The binder covers a surface of an SCP2 sterol-binding domain-containing protein from Bacilli where two helical stretches lie beside the edge of a β-strand. One helix presents methionines and threonines, and the other a leucine and a valine. The strand offers backbone groups for hydrogen bonding, with lysines alongside.

Target sequence: MSAQEVLQKIVEKVNREPGEVQGMNVIYQFELSNQETHQVRLHHDQAAYTEGSPEKADCTLICSQENFIKLVEGKLNPTTAMMTGKLKIKGNLSLAVKLQSILKAYQ

The binder is a nanobody (VHH) of 117 residues, numbered sequentially along the chain rather than by an antibody scheme.

Starting sequence: QLQLVESGGGLVQAGGSLRLSCTASGSAFIMGWFRQGPGKEREFVAVIDFLLGFTYYVDSVKGRFTISRDNAKNTLYLQMNSLKSEDTAVYYCAALVLKYGETKTYWGKGTRVTVSS

Predicted complex (target, then binder):
Amino acid sequence: MSAQEVLQKIVEKVNREPGEVQGMNVIYQFELSNQETHQVRLHHDQAAYTEGSPEKADCTLICSQENFIKLVEGKLNPTTAMMTGKLKIKGNLSLAVKLQSILKAYQ
Amino acid sequence: QLQLVESGGGLVQAGGSLRLSCTASGSAFIMGWFRQGPGKEREFVAVIDFLLGFTYYVDSVKGRFTISRDNAKNTLYLQMNSLKSEDTAVYYCAALVLKYGETKTYWGKGTRVTVSS
Repeated sequence: MSAQEVLQKIVEKVNREPGEVQGMNVIYQFELSNQETHQVRLHHDQAAYTEGSPEKADCTLICSQENFIKLVEGKLNPTTAMMTGKLKIKGNLSLAVKLQSILKAYQ
Repeated sequence: QLQLVESGGGLVQAGGSLRLSCTASGSAFIMGWFRQGPGKEREFVAVIDFLLGFTYYVDSVKGRFTISRDNAKNTLYLQMNSLKSEDTAVYYCAALVLKYGETKTYWGKGTRVTVSS
């Protein structure tokens, strides 16, 4: 399953039950090792997926596609991934911590 | 550049206890302990998130090891109880900071723990 498919499924789940993202107005960016870039915008209790980087992101996650899939599937701990360099964060670290709780809620 | 200095390693009998210390030259967002046993890759042991206070442990040490911090001394601790021979390793302190807007991990040089049966 591709990173785009994974992100689109998360966006669908958020839009179905947006409670975990209520009140958020942020753009997450994902920079994967295959030079793919993806954005997820959270705005007005909705999520939207966009390929590329059309907007300025508030929090950028940098990792391999394999490690990204493991993070979403709960097979790789985000804190451990940051400590070992498997996940790098640019921008707002608090948003990266919030993303962990979001991903857990929509697994 | 953040400097990390570990201490407290040594030889201990199985069932015994040791307390490791790591003194940091500055602040970090997340600090933790990793270990590398003979012929093994470095593995995660425990972390503490200073912003939210979360702690997390590898399953093999849960209930036996406790990670903690003394903010006044800028020192991270690992209390290791009920030690087993498989806990024999070099233990490394690690710290996560922001550098140039991106996360970066610094490592100490390690302290050796040997658990004899």

At the outset, binder framework residues F34, F44 and V47 cover target T79, T80, M83 and T84. The third binding loop, CDR3, lays L96 on target M82 and M83 and hydrogen-bonds to the strand through T103. This design is the first running best. All structures and binding effects described here come from computation, and none has been measured.

## Mutant 1: F29→L

With F29→L in CDR1, predicted affinity for the target stays about where it is. Phenylalanine rests against target L93, and leucine does the same. The contact appears to be served as well by a branched aliphatic side chain as by an aromatic ring. The starting design remains the running best.

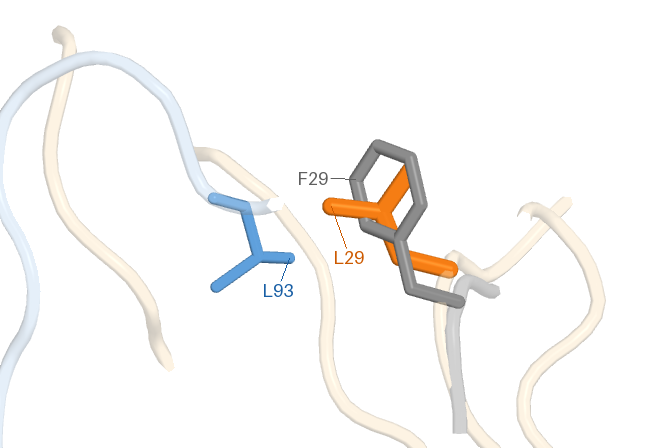
F29→L beside target L93, with the old side chain in gray, the new one in orange and the target in blue. The close-ups each come from a single predicted structure, whose polar contacts are dashed; the text follows the consensus of the predictions, so the two can differ.

## Mutant 2: A95→G and L96→F

According to the structural model, A95→G with L96→F decreases binding. At the start of CDR3, A95 only grazes target M83, while L96 lies against M82 and M83. The mutant cannot be placed reliably, so its contacts are unknown. A rigid ring may fit the methionines poorly, or glycine may loosen the base of the loop. Neither substitution is kept.

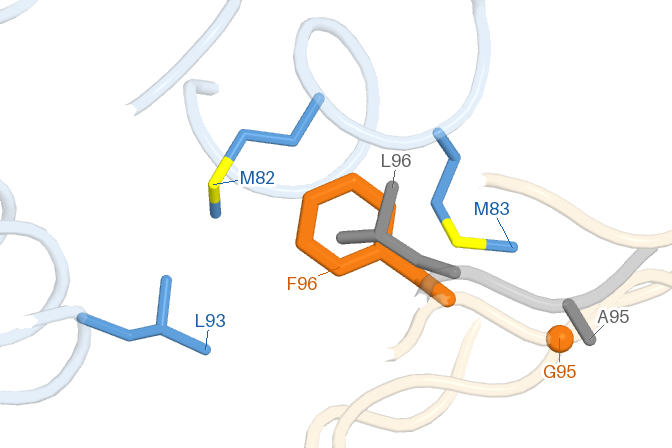
L96→F and A95→G, shown with target M82, M83 and L93.

## Mutant 3: Y56→T

Applied to this binder, Y56→T is predicted to be roughly neutral. The tyrosine, just beyond CDR2, leans on target N77, which the shorter threonine scarcely reaches. That contact with a polar loop residue therefore seems to contribute little. With nothing gained, Y56 stays.

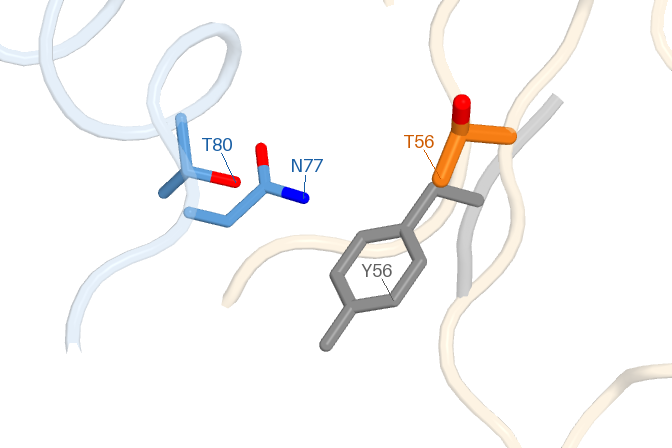
Y56→T, shown with target N77 and T80.

## Mutant 4: T103→I

In the event of T103→I, affinity is expected to decrease. Binder T103 pairs its backbone with that of target I89, makes a further hydrogen bond to the same backbone, and touches I89 and L93. Isoleucine preserves the β-branched shape but has no hydroxyl, so it plausibly leaves a polar group on the strand unsatisfied. No dependable pose is available to confirm this, and threonine is retained.

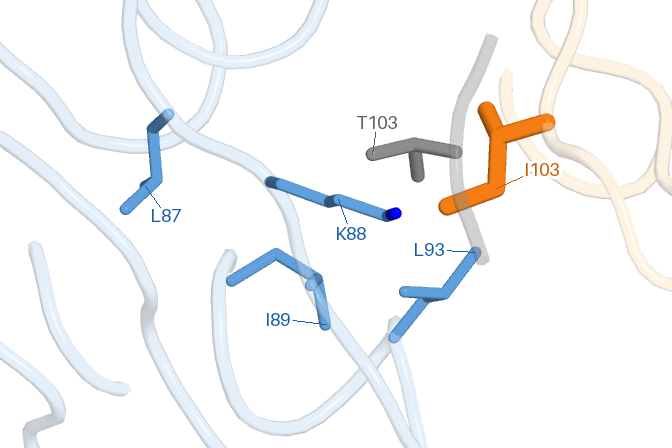
T103→I, shown with target L87, K88, I89 and L93.

## Mutant 5: D49→F

In the model, D49→F leaves binding essentially unaffected. The CDR2 aspartate brushes target V97, whereas phenylalanine settles against target T79. Exchanging a charge for a ring thus creates a contact without an evident benefit, and the substitution is not carried forward.

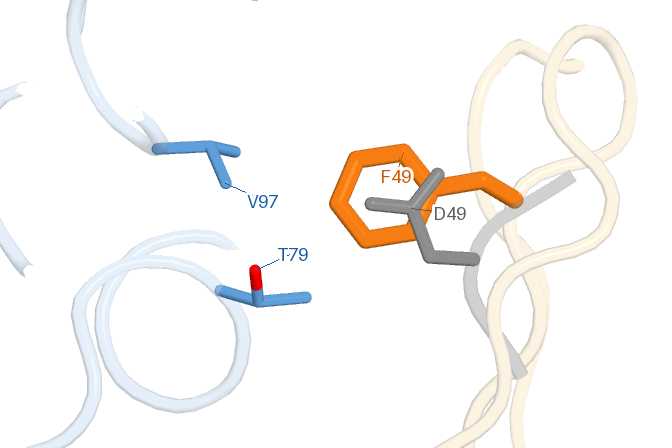
D49→F, shown with target T79 and V97.

## Mutant 6: L96→I and T105→W

Together, L96→I and T105→W are predicted to be detrimental. Both original residues engage target M82 and M83: L96 through nonpolar contact, and T105 by hydrogen bonding to their backbone while touching M83. The mutant's placement is uncertain. Isoleucine moves the side-chain branch point, and tryptophan replaces a small hydroxyl-bearing group with a bulky ring, so either could spoil the fit. The running best is unchanged.

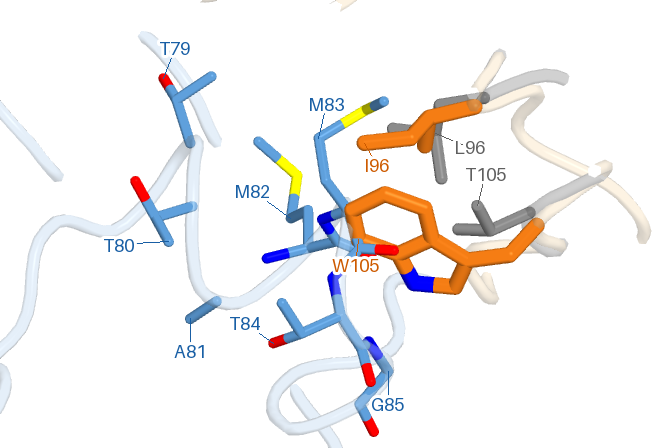
L96→I and T105→W, with the mutant laid onto the earlier design's pose beside target residues T79 through G85.

## Mutant 7: G101→E

After G101→E, affinity is expected to stay put. This CDR3 glycine skims target I89, K90 and G91, and glutamate finds no lasting partner. Although target K90 is nearby, no stable salt bridge appears, perhaps because the carboxylate remains in solvent. Glycine stays.

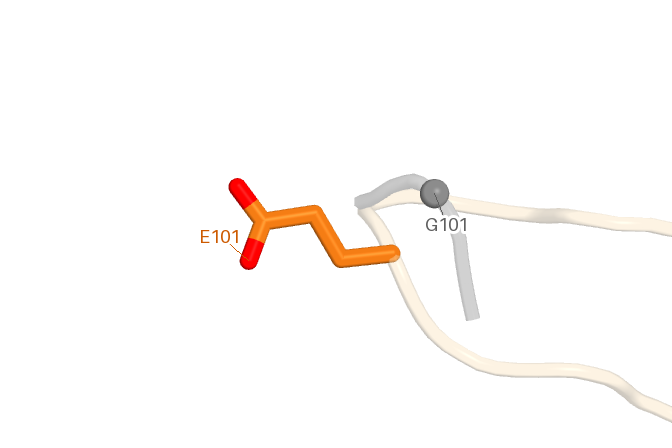
G101→E, with no target residue close enough to be drawn.

## Mutant 8: I30→W

The structural model indicates that I30→W decreases binding. In CDR1, I30 makes only glancing contact with target M82 and M83, and the tryptophan mutant has no trustworthy pose. A light contact need not imply a large vacancy, and the indole may need more room than the site provides. I30 is retained.

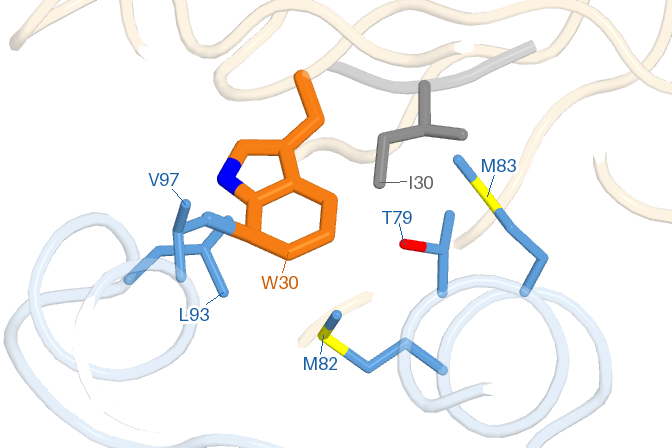
I30→W, shown with target T79, M82, M83, L93 and V97.

## Mutant 9: L98→M

Applied to CDR3, L98→M is predicted to be beneficial for binding. Leucine sits against target L93, while methionine lightly touches I89, G91 and L93. Its flexible, unbranched chain may adapt better to the junction of strand and helix, although such faint contacts do not by themselves explain the gain. This mutant becomes the running best.

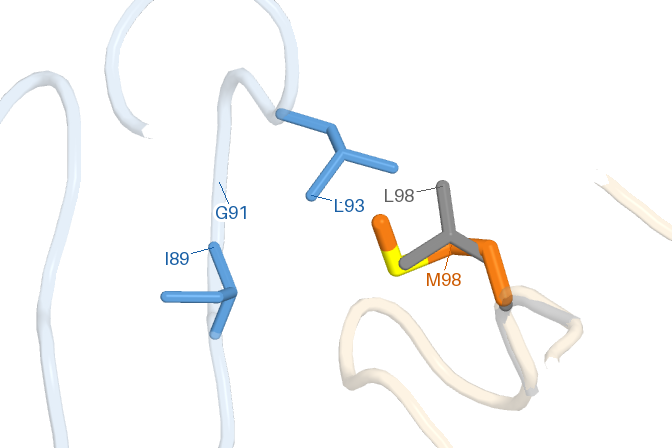
L98→M, shown with target I89, G91 and L93.

## Mutant 10: K99→P

With K99→P added, affinity is expected to increase. Neither lysine nor proline holds a contact with the target, but the neighbouring binder residue M98 now rests firmly on target I89. Proline restricts backbone rotation, so it may act indirectly by holding CDR3 in a suitable shape. The running best now carries M98 and P99.

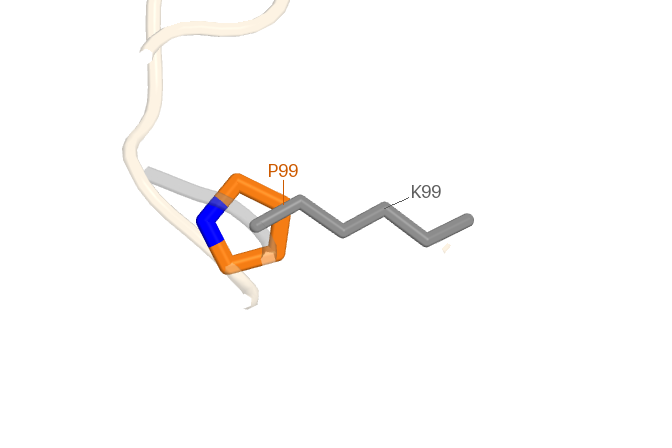
K99→P, with no target residue near enough to be shown.

## Mutant 11: L51→K and Y56→T

According to the model, L51→K with Y56→T decreases binding. In the running best, L51 of CDR2 covers target L93 and V97, and Y56 meets target N77. Neither replacement maintains a contact, and binder L52 also loses target V97. Because Y56→T is tolerated in the starting design, the likelier cause is a charged lysine facing a nonpolar patch, though L51→K is not tested alone. Both substitutions are dropped.

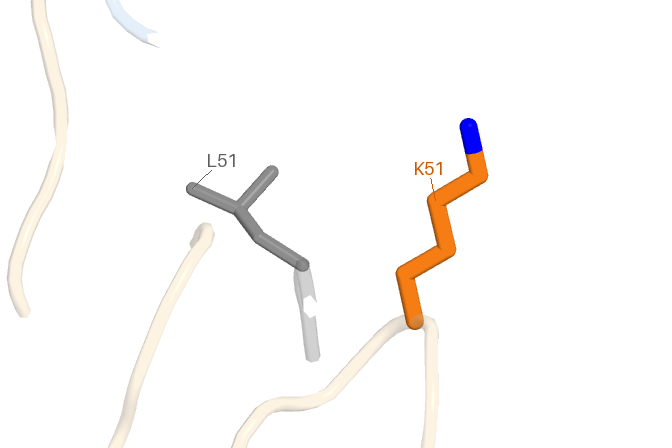
L51→K, with the old binder laid onto the new pose and no target residue close enough to be drawn.

## Mutant 12: L96→G

On its own, L96→G is predicted to be severely detrimental. Glycine removes the side chain that lies on target M82 and M83, and the binder no longer finds a convincing pose. Lost hydrophobic burial and a looser backbone may both contribute. The poorer results of the pairs containing F96 and I96 are also consistent with a preference for leucine, which stays.

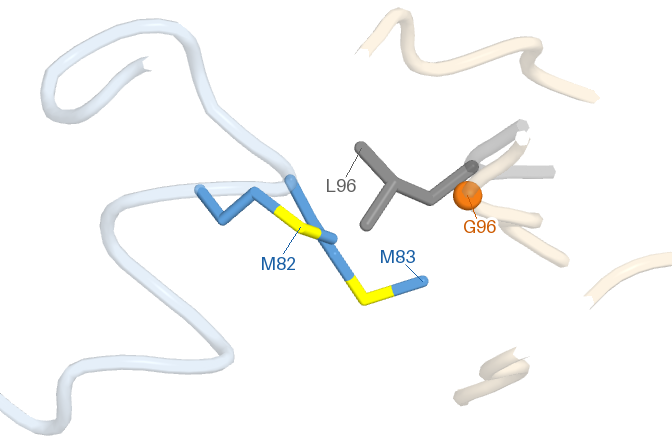
L96→G, shown with target M82 and M83.

## Mutant 13: L52→Y and E102→I

When L52→Y and E102→I are combined, predicted affinity increases. L52 touches only target V97, whereas tyrosine spans S94, V97 and K98 and hydrogen-bonds to the backbone of S94. In CDR3, I102 gives up the glutamate's salt bridge to target K88 but still lies against K88 and K90, presumably along their hydrocarbon stems.

Elsewhere, binder I30, V47 and F54 gain contacts with target M82, M83 and V97, respectively, while binder G101 loses a backbone hydrogen bond to target G91. This comparison cannot divide the credit between the substitutions. Both join M98 and P99 in the running best.

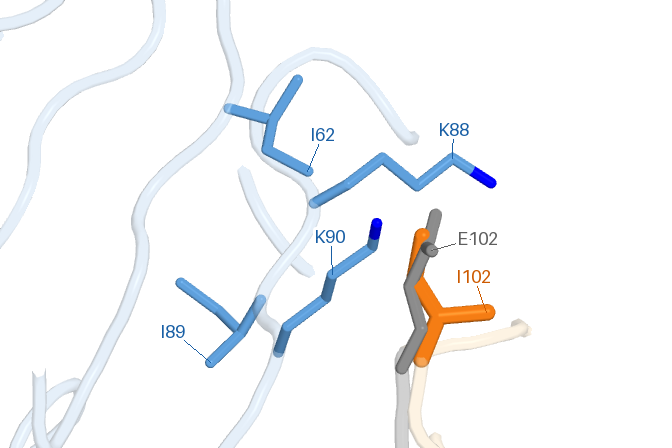
E102→I, shown with target I62, K88, I89 and K90.

## Mutant 14: Y52→L

In the structural model, the reversion Y52→L decreases binding. Leucine keeps target V97 but loses S94 and K98. The contacts just gained by binder I30, V47 and F54 disappear, and the bond from binder G101 to target G91 returns. Since I102 is present throughout, this isolates a contribution from tyrosine, whose ring and hydroxyl seem to seat the binder better across both helices. The running best keeps Y52.

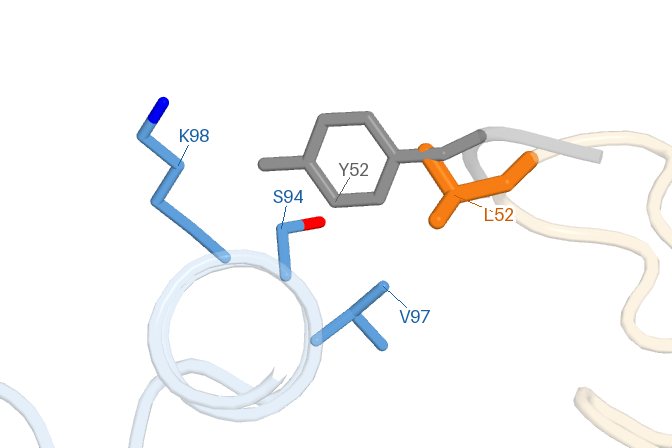
Y52→L, shown with target S94, V97 and K98.

## Mutant 15: F50→G

Applied to CDR2, F50→G is predicted to be detrimental. Neither residue has a persistent contact with the target, yet the neighbours are affected: binder V47 loses target M83, binder L51 loses target L93, and binder Y52 loses its hydrogen bond to target S94. Phenylalanine probably supports the loop's shape in a way that flexible glycine cannot, and it is retained.

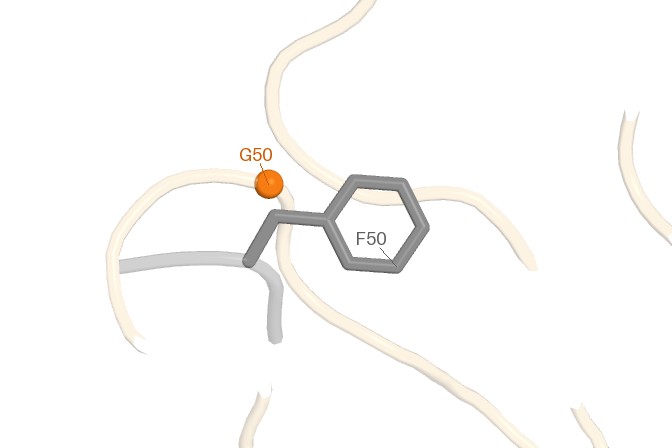
F50→G, with no target residue close enough to be drawn.

## Mutant 16: G101→Q and T103→Y

In the event of G101→Q with T103→Y, affinity is expected to fall. Glutamine loses the glycine's light contacts with target I89, K90 and G91. Tyrosine touches target I89 and L93 and bonds to the backbone of L87, but the threonine's hydrogen bonds to I89 are gone. The whole binder shifts: its I30 leaves target T79, M82 and M83 for L93 and V97, and its F34 picks up target T79. Disrupted strand pairing is a plausible cause, although the substitutions are not separated. Neither is kept.

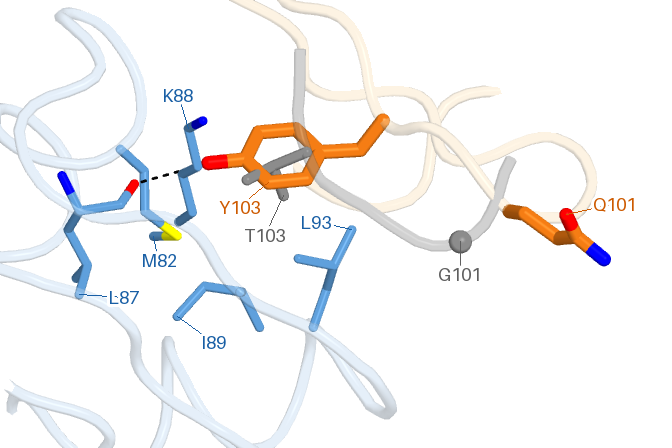
T103→Y and G101→Q, shown with target M82, L87, K88, I89 and L93.

## Mutant 17: Y100→D

According to the model, Y100→D leaves binding about the same. Neither side chain engages the target in a sustained way. Tolerance of so large a change in size and charge suggests that this CDR3 position faces solvent. The running best stands.

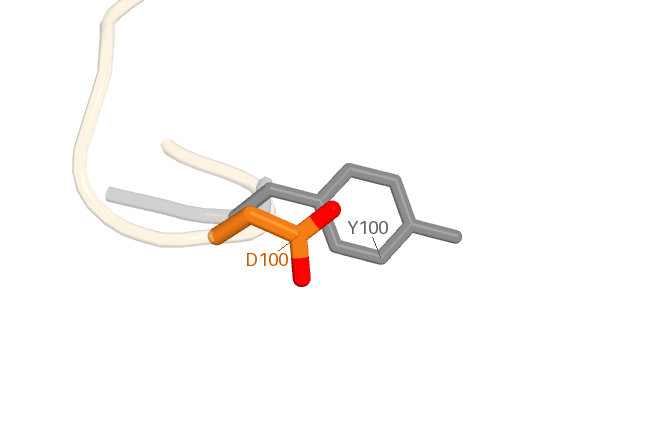
Y100→D, with no target residue near enough to be shown.

## Mutant 18: D49→N and T103→R

The pair D49→N and T103→R is predicted to be strongly detrimental. In the running best, D49 lies against target V97 and T103 is hydrogen-bonded to target I89. The mutant yields no reliable arrangement. Asparagine is a modest change at a position that earlier accepts phenylalanine, whereas arginine brings length and positive charge near target K88 and K90. Suspicion therefore falls on T103→R, without proof, and both substitutions are discarded.

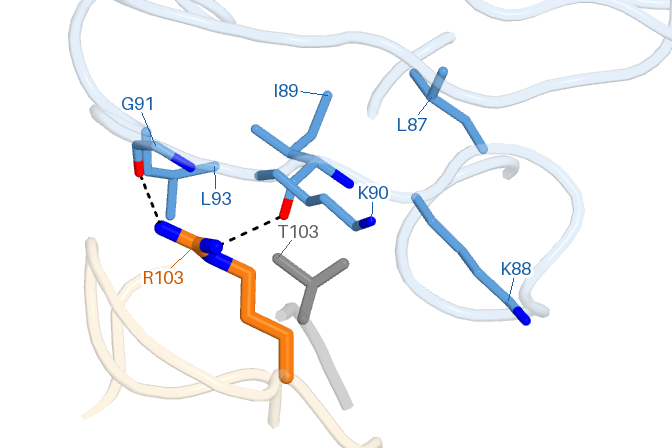
T103→R, shown with target L87, K88, I89, K90, G91 and L93.

## Mutant 19: V47→K

With V47→K, predicted affinity drops sharply. Valine, on the framework strand leading into CDR2, sits against target T79 and M83. Lysine keeps those contacts and adds hydrogen bonds to target N77, T79 and T80, but binder I30, F54 and Y56 lose target M82, V97 and N77, respectively. The new bonds probably fail to repay the cost of partly burying a charge and disturbing the surrounding fit. Valine stays.

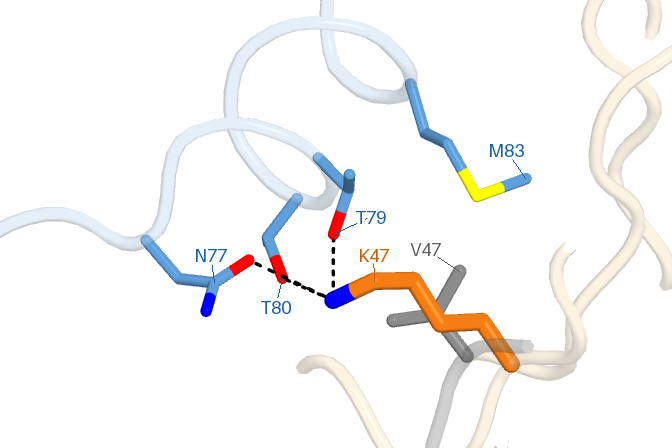
V47→K, shown with target N77, T79, T80 and M83.

## The resulting design

The overall best is mutant 13, which carries L52→Y, L98→M, K99→P and E102→I. It is predicted to bind far better than the starting design, and its interface is modelled with confidence.

Final sequence: QLQLVESGGGLVQAGGSLRLSCTASGSAFIMGWFRQGPGKEREFVAVIDFLYGFTYYVDSVKGRFTISRDNAKNTLYLQMNSLKSEDTAVYYCAALVMPYGITKTYWGKGTRVTVSS

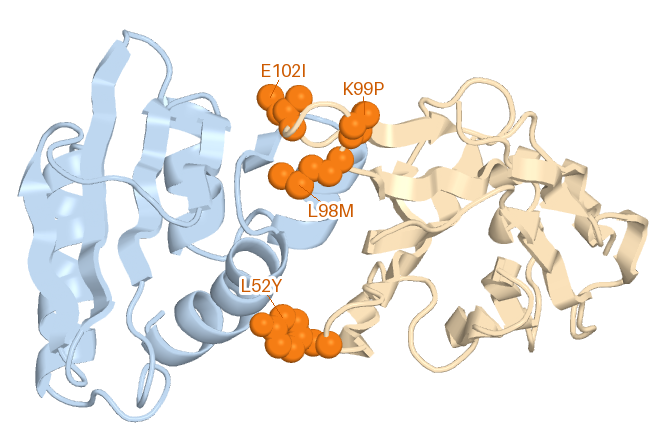
The whole final complex, with the target in pale blue, the binder in pale orange and the side chains that differ from the start as orange spheres.

## What the target asks of a binder

Over the helix bearing target M82 and M83, the predictions favor a closely fitted nonpolar cover: binder I30, V47 and L96, flanked by F34 and F44, with T105 bonding to the target backbone. Along the strand, they favor threonine at binder position 103, small and able to hydrogen-bond to target I89. Every mutant that replaces it fares worse. The salt bridge to target K88 appears dispensable, although a separate benefit from binder I102 is not established.

On the helix bearing target L93 and V97, the favored binder has leucine at 51 and tyrosine at 52, the latter combining broad contact with a hydrogen bond to target S94. Flexible methionine is preferred to leucine at binder position 98. Binder F50 and P99 help without steady contact, probably by shaping their loops, while positions 29, 49, 56, 100 and 101 each tolerate the single substitution tried.

The predictions argue against glycine at binder positions 50 and 96, tryptophan at 30, larger side chains at 103, and lysine at 47 and probably 51. They favor preserving the nonpolar fit and the strand pairing over adding hydrogen bonds that disturb either.